# Changes to a nanobody against the putative monooxygenase YcnE

The target is the putative monooxygenase YcnE from Bacillota.

Target sequence: MITIIAKFNVLNGSVDEFKKCAVNVVRDTRKEKGNLAYKIYQSREDATKFTFIEEWLNDTAIEQHNNAKHFLQFLEDIKPLTEGDVQIEQLIKVPSVFC

Starting binder, a nanobody numbered sequentially rather than by an antibody scheme: EVQLVESGGGLVKPGGSLRLSCAASGLTVRVMNMAWFRQAPGKEREFVSAIAFLDRTKYARSVKGRFTISRDNAKNSLYLQMNSLRAEDTAVYYCAAVSYLRQSTDPDEFDYWGQGTLVTVSS

Backbone model:
């Protein structure tokens, strides 16, 4: 299981449009077999900052997502709505019990 | 097999221009962070320019305003337009790629490399 955190900076005035794009890509990504979770959050401190929290079965699932039409379309749609670098981190869950 | 093949290098006088190309196969440029690096004789490989998967660009201070990075997703290719060339720009230029999931200007973070194209700026 691989967790991805992806943080976007949305242009002032583009927040509502970005939310629409994000809700659509979340719905379509949740249909992918290798997707375990896919959620979009808005920062409580800055309404222009958004975070995807994603859980994937394995690297193959992530690769299939990267080539999915709904993801590629999402990237094109949000390009004019966002600015700056996207901050991305890949995480592995620390097991609840060490043996 | 992933291949990155640079072209467009050559000899040019100071103040001249060159356009470098990098043709990619075995990967999709659209979902990659792409970069140009260069290496002068006897020096370490250094960052020149990068373009992120959302077309955000970065430039080394020494080339900003003179060089322009771009890509053509339909041709699966990366470009570097080099204007106002100086003797200090003489180097082998390398095309590099890494998944959009990693972002860096550090050459050690890039997974795929071309063989390089030589640019010589001389009077």
């Amino acid at each position: 299981m691989i967790t991805i955190i992806a943080k976007f900076n949305v242009l002032n005035g583009s927040v509502d449009e970005f939310k629409k794009c994000a809700v659509n890509v979340v719905r379509d990504t949740r249909k992918e077999k290798g997707n375990l979770a896919y959620k979009i959050y808005q920062s409580r401190e800055d309404a222009t900052k958004f975070t995807f929290i994603e859980e994937w079965l394995n690297d193959t699932a992530i690769e299939q997502h990267n080539n999915a039409k709904h993801f590629l379309q999402f990237l094109e749609d949000i390009k004019p709505l966002t600015e700056g670098d996207v901050q991305i981190e890949q995480l592995i869950k620390v097991p609840s019990v060490f043996c | 097999e992933v291949q990155l093949v640079e072209s467009g290098g050559g000899l040019v006088k100071p103040g001249g221009s060159l356009r470098l190309s990098c043709a990619a196969s075995g990967l999709t440029v659209r979902v990659m962070n792409m970069a140009w690096f260069r290496q002068a004789p006897g020096k370490e490989r250094e960052f020149v320019s990068a373009i992120a998967f959302l077309d955000r660009t970065k430039y080394a201070r020494s080339v900003k305003g003179r060089f322009t990075i771009s890509r053509d997703n339909a041709k699966n290719s990366l470009y570097l337009q080099m204007n106002s060339l100086r003797a200090e720009d003489t180097a082998v230029y390398y095309c590099a790629a890494v998944s959009y999931l990693r972002q860096s200007t550090d050459p050690d973070e890039f997974d795929y490399w071309g063989q390089g194209t030589l640019v010589t700026v001389s009077s």

All structures and binding effects described here are computed predictions, and none has been measured.

## p.Phe53Val

How does p.Phe53Val rate as a change to the starting binder's predicted binding?

Beneficial, most likely. In the binder's CDR2 loop, Phe53 rests against target Leu75, Val86 and Ile88, whereas valine only grazes Leu75 and Val86. Target Leu75 trades its contact with binder Leu54 for one with binder Arg30, and binder Lys58 loses its salt bridge to target Asp85. An improvement despite less contact suggests that the aromatic ring fits this hydrophobic patch poorly. This candidate becomes the reference, the design on which changes are made and against which they are judged.

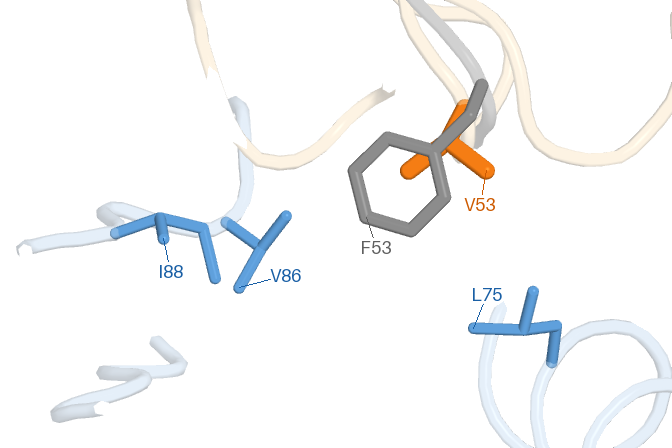
The p.Phe53Val change, with the old side chain gray, the new one orange, and target Leu75, Val86 and Ile88 blue. These views use one predicted model apiece and draw its polar contacts as dashes; the discussion ignores those that don't recur across predictions.

## p.Leu101Gln

Is p.Leu101Gln bad news for predicted binding?

Yes, it is bad news. Binder Leu101, in CDR3, lies against target Ile4, Ile88 and Gln90. Glutamine keeps the latter two, reaches target Ile62 and hydrogen-bonds to target Asn66, but leaves Ile4. The new bond probably does not repay the cost of putting a polar amide among isoleucines. The reference keeps leucine.

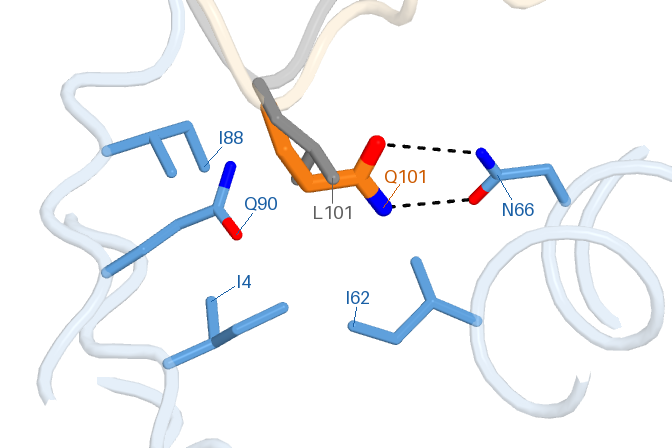
The p.Leu101Gln change with target Ile4, Ile62, Asn66, Ile88 and Gln90.

## p.Lys58Asn

Is binding to the target enhanced by p.Lys58Asn?

No, it is predicted to be diminished. Neither side chain at this CDR2 position holds a steady contact with the target. In the candidate, however, binder Asp55 sits near target Glu76, another negative charge. Removing a positive charge may worsen the electrostatic match, though the evidence is indirect. Lys58 stays.

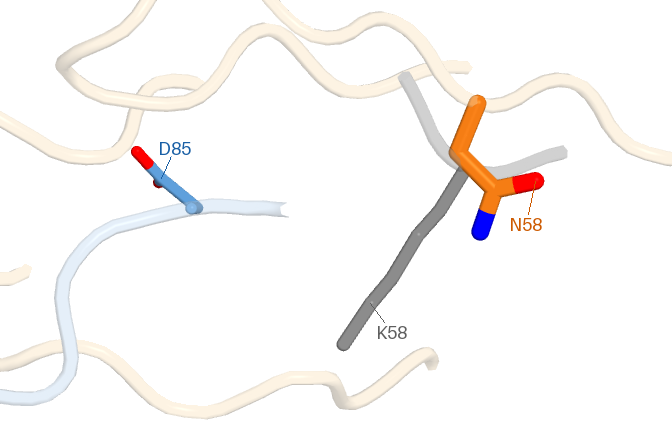
The p.Lys58Asn change with target Asp85.

## p.Arg30Tyr

How does p.Arg30Tyr rate as a change to modelled binding?

Neutral, most likely. Binder Arg30, in CDR1, touches Leu75 and forms a salt bridge with Glu76 on a target helix. Tyrosine lies against target Leu72 and Leu75 and hydrogen-bonds to the backbone and side chain of Glu76, while binder Leu54 regains target Leu75. These gains seem to offset the lost salt bridge and no more, so the reference is unchanged.

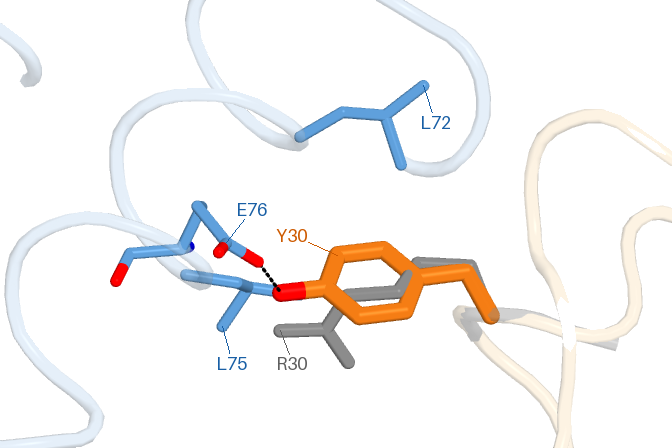
The p.Arg30Tyr change with target Leu72, Leu75 and Glu76.

## p.Thr28Leu

Does p.Thr28Leu spell bad news for computed binding?

No, the news is neither good nor bad. Binder Thr28, in CDR1, hydrogen-bonds to target Asn67, while leucine, lacking a hydroxyl, simply leans on it. Binder Arg30 also loses its contacts with target Leu75 and Glu76. The contacts do not explain why these losses cost so little. The change is not carried forward.

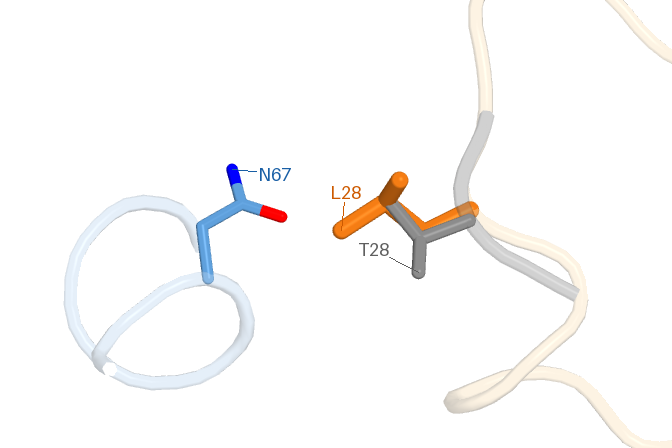
The p.Thr28Leu change with target Asn67.

## p.Phe110Tyr

Does the p.Phe110Tyr candidate show enhanced binding?

No, its predicted binding is diminished. Neither ring at this CDR3 position makes lasting contact with the target, so the interface offers no explanation. The added hydroxyl might disturb the binder's own loop, but that is conjecture. Phe110 stays.

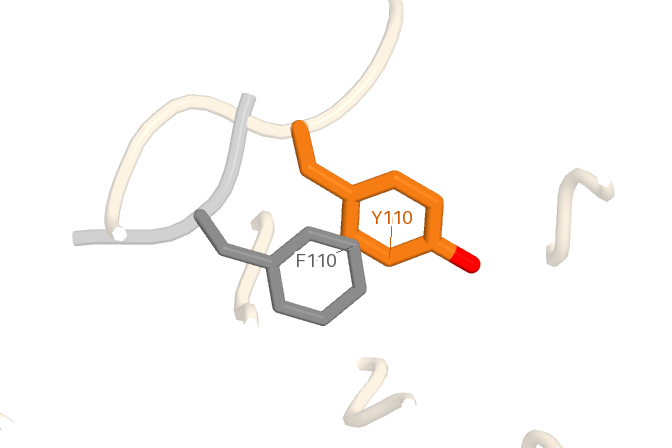
The p.Phe110Tyr change, with no target residue near enough to be drawn.

## p.Thr28Gln

How should p.Thr28Gln be rated for its effect on predicted binding?

Neutral, most likely. Glutamine is longer than threonine but preserves the hydrogen bond to target Asn67. Binder Arg30 again lets go of target Leu75 and Glu76. Since leucine fares similarly without the bond to Asn67, that bond probably contributes little. The reference retains Thr28.

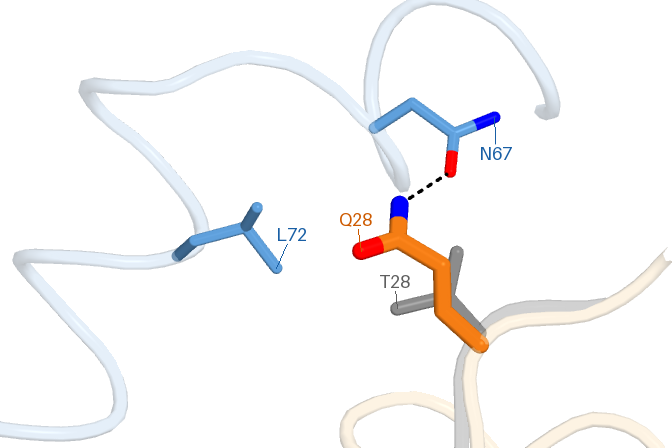
The p.Thr28Gln change with target Asn67 and Leu72.

## p.Lys58Ser

Is p.Lys58Ser bad news for modelled binding?

Yes, it is. Serine, like the binder lysine it replaces, has no stable partner on the target, so direct contacts do not account for the result. Both serine and asparagine remove a positive charge, and Lys58 pairs with target Asp85 in the starting design, which makes a longer-range attraction plausible. Lysine is kept.

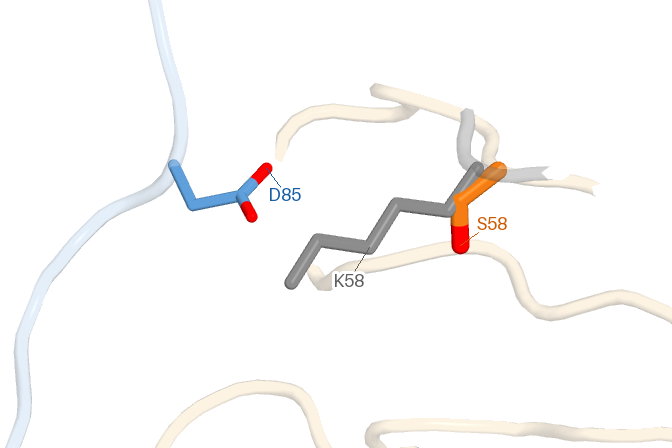
The p.Lys58Ser change with target Asp85.

## p.Arg102Glu

Is binding to YcnE enhanced by p.Arg102Glu?

No, it is expected to be diminished. Binder Arg102, in CDR3, only brushes target Gln90, whereas glutamate lies against target Gln87 and hydrogen-bonds to it. The added contact evidently is not enough. One possible reason is that reversing the charge suits this stretch of the target poorly, since it includes the acidic Glu83 and Asp85. Arg102 stays.

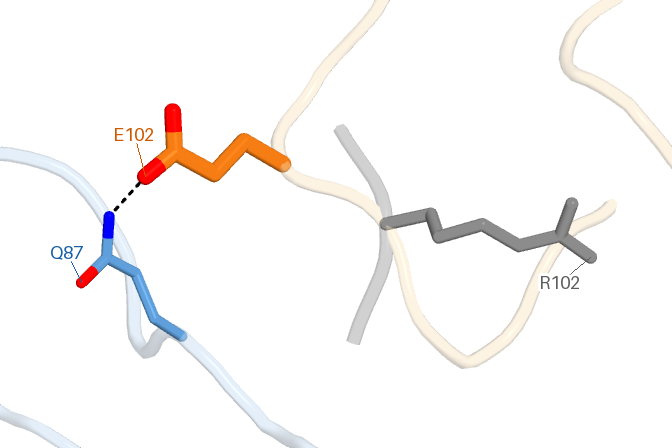
The p.Arg102Glu change with target Gln87, the old binder overlaid on the new pose.

## p.Arg30Gln

How does p.Arg30Gln rate as a change to computed binding?

Beneficial, most likely. The binder gives up arginine's salt bridge with target Glu76 and its contact with target Leu75. Glutamine instead settles against target Leu72 and hydrogen-bonds to that residue's backbone and to Glu76. Binder Asn73, in the framework, also gains a hydrogen bond to Glu76. The shorter, neutral side chain seems to allow a better polar fit along the helix. This candidate becomes the reference, carrying Gln30 and Val53.

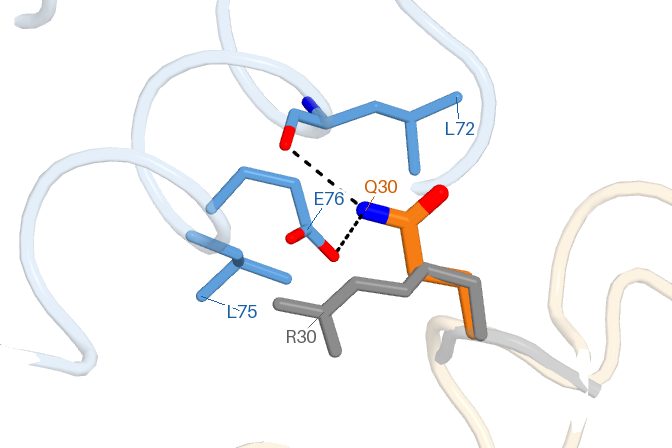
The p.Arg30Gln change with target Leu72, Leu75 and Glu76.

## p.Val53Tyr

Does p.Val53Tyr mean bad news for predicted binding?

Yes, very bad news. Binder Val53 skims target Leu75, Lys79, Asp85 and Val86, while tyrosine presses against target Phe8, Leu75, Val86 and Ile88. Binder Leu54 gains target Leu75 and Val86, but binder Val31 and Tyr100 both lose target Phe71. A bulky ring may make its own contacts at the expense of the wider interface, which agrees with phenylalanine also trailing valine. The reference is unchanged.

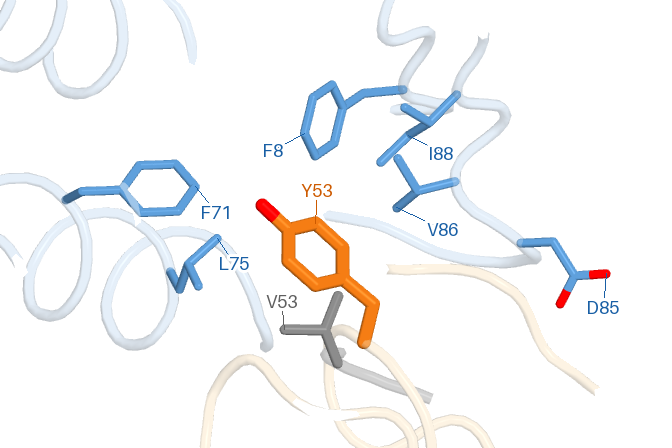
The p.Val53Tyr change with target Phe8, Phe71, Leu75, Asp85, Val86 and Ile88.

## p.Leu54Tyr

Does p.Leu54Tyr enhance binding to the target?

No, predicted binding is greatly diminished. In the reference, Leu54 of the binder's CDR2 nestles against target Phe8, Ile78 and Asp85. The tyrosine candidate cannot be placed reliably on the target, so its contacts are unknown. A large, rigid ring with a polar tip may not fit the mostly hydrophobic space that leucine occupies. Leu54 stays.

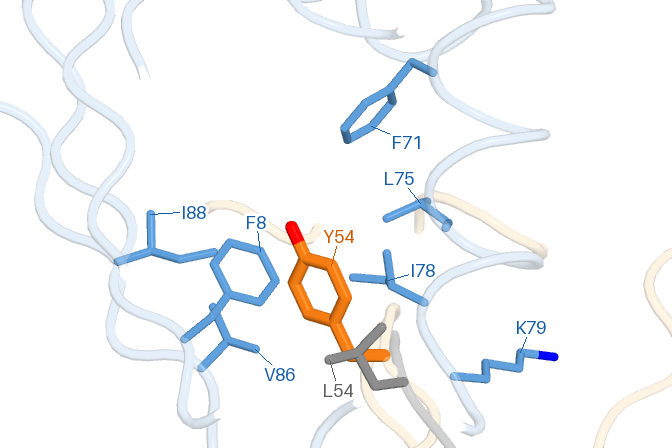
The p.Leu54Tyr change with target Phe8, Phe71, Leu75, Ile78, Lys79, Val86 and Ile88.

## p.Gln30Leu

How should p.Gln30Leu be rated for its effect on modelled binding?

Harmful, most likely. Leucine still touches target Leu72 and Glu76, but its side chain cannot make glutamine's hydrogen bonds to them. Binder Val53 and Leu54 gain contact with target Leu75, and Leu54 with target Lys79, without making up the difference. This suggests that the amide matters beyond merely filling space. The reference keeps Gln30.

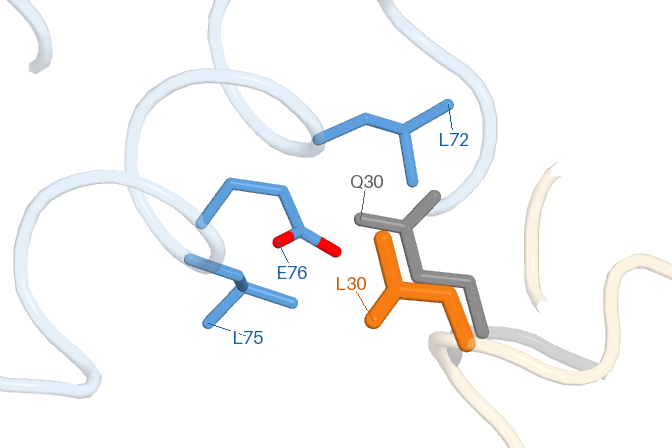
The p.Gln30Leu change with target Leu72, Leu75 and Glu76.

## p.Val53Leu

Is p.Val53Leu bad news for computed binding?

No, it is good news. Leucine sits firmly against target Leu75 and Val86, which valine scarcely reaches. Neighbouring binder Leu54 adds contacts with target Leu75, Lys79 and Val86, although binder Leu101 loses target Ile88. Longer than valine and more adaptable than an aromatic ring, leucine appears to fill the patch without crowding it. This candidate becomes the reference.

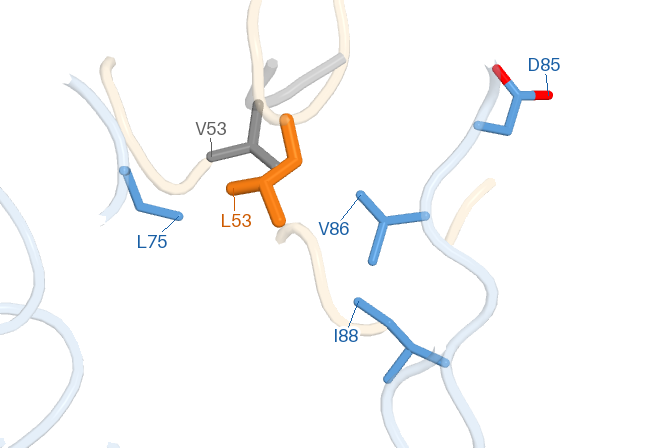
The p.Val53Leu change with target Leu75, Asp85, Val86 and Ile88.

## p.Thr28Asn

Is binding enhanced in the p.Thr28Asn candidate?

No, it is predicted to be essentially unaltered. The hydrogen bond from binder Thr28 to target Asn67 gives way to glancing contacts with target Asn67 and Leu72. Together with the leucine and glutamine results, this points to a tolerant position that bears little of the load. Thr28 stays.

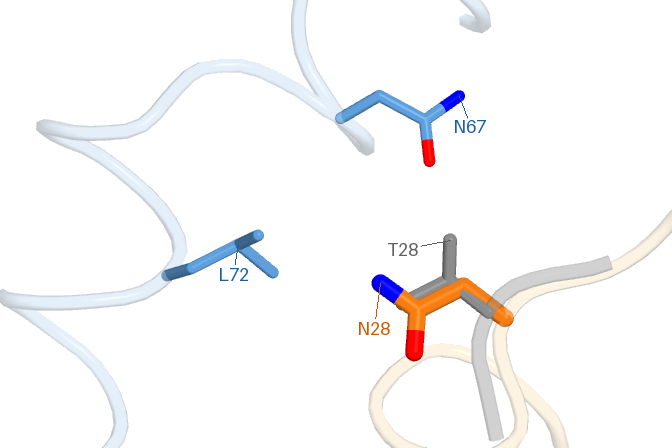
The p.Thr28Asn change with target Asn67 and Leu72.

## p.Gln30Tyr

How does p.Gln30Tyr rate as a change to predicted binding?

Harmful, most likely. Tyrosine lies against target Leu75 and Glu76, hydrogen-bonding to the backbone of the former and the side chain of the latter. It gives up glutamine's hold on target Leu72, and binder Asn73 loses its bond to Glu76. Tyrosine roughly matches arginine in the earlier comparison, and both trail glutamine, perhaps because they are too large for the same hydrogen-bond network. Gln30 is retained.

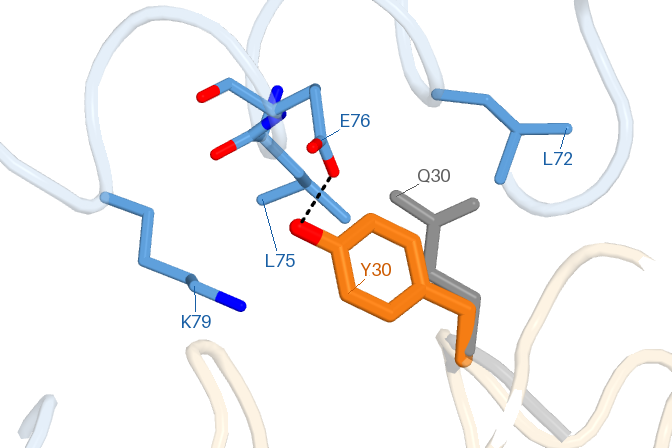
The p.Gln30Tyr change with target Leu72, Leu75, Glu76 and Lys79.

## The design with p.Arg30Gln and p.Phe53Leu

The best design overall carries p.Arg30Gln and p.Phe53Leu, the latter by way of valine. Its predicted binding is far better than that of the starting binder.

Final sequence: EVQLVESGGGLVKPGGSLRLSCAASGLTVQVMNMAWFRQAPGKEREFVSAIALLDRTKYARSVKGRFTISRDNAKNSLYLQMNSLRAEDTAVYYCAAVSYLRQSTDPDEFDYWGQGTLVTVSS

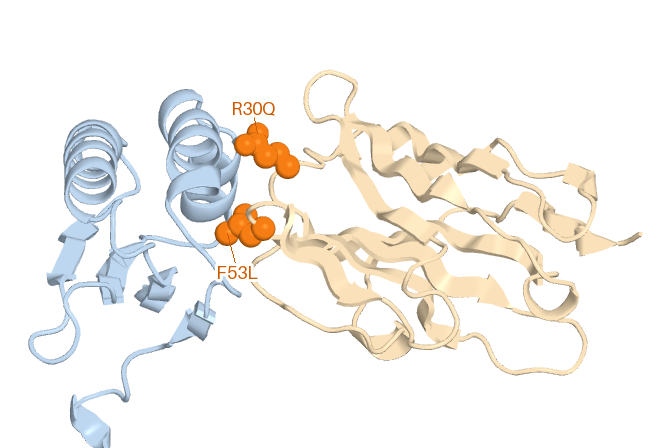
The whole final complex, with the target pale blue, the binder pale orange, and binder Gln30 and Leu53 as orange spheres.

## What YcnE wants from a binder

The predictions favor medium-sized aliphatic side chains at binder positions 53 and 54, where leucines together cover target Phe8, Leu75, Ile78, Lys79 and Val86. At binder position 30 they favor glutamine, which hydrogen-bonds to the backbone of target Leu72 and, alongside binder Asn73, to target Glu76. At binder position 101, facing target Ile4 and Gln90, they prefer leucine to glutamine.

Other modelled contacts complete the interface, though no candidate tests them directly. Binder Asp55 forms a salt bridge with target Lys79, and binder Arg56 and Gln103 hydrogen-bond to the backbone of the target loop spanning Thr82 to Val86. Binder Val31 and Tyr100 meet target Phe71, with Tyr100 also touching target Ile88 and bonding to target Asn66.

On the binder, position 28 tolerates every replacement tried. The predictions argue against aromatic rings at 53, tyrosine at 54 or 110, and arginine, leucine or tyrosine in place of Gln30. They also favor keeping the positively charged Lys58 and Arg102, even though neither makes a firm contact with the target in the final design.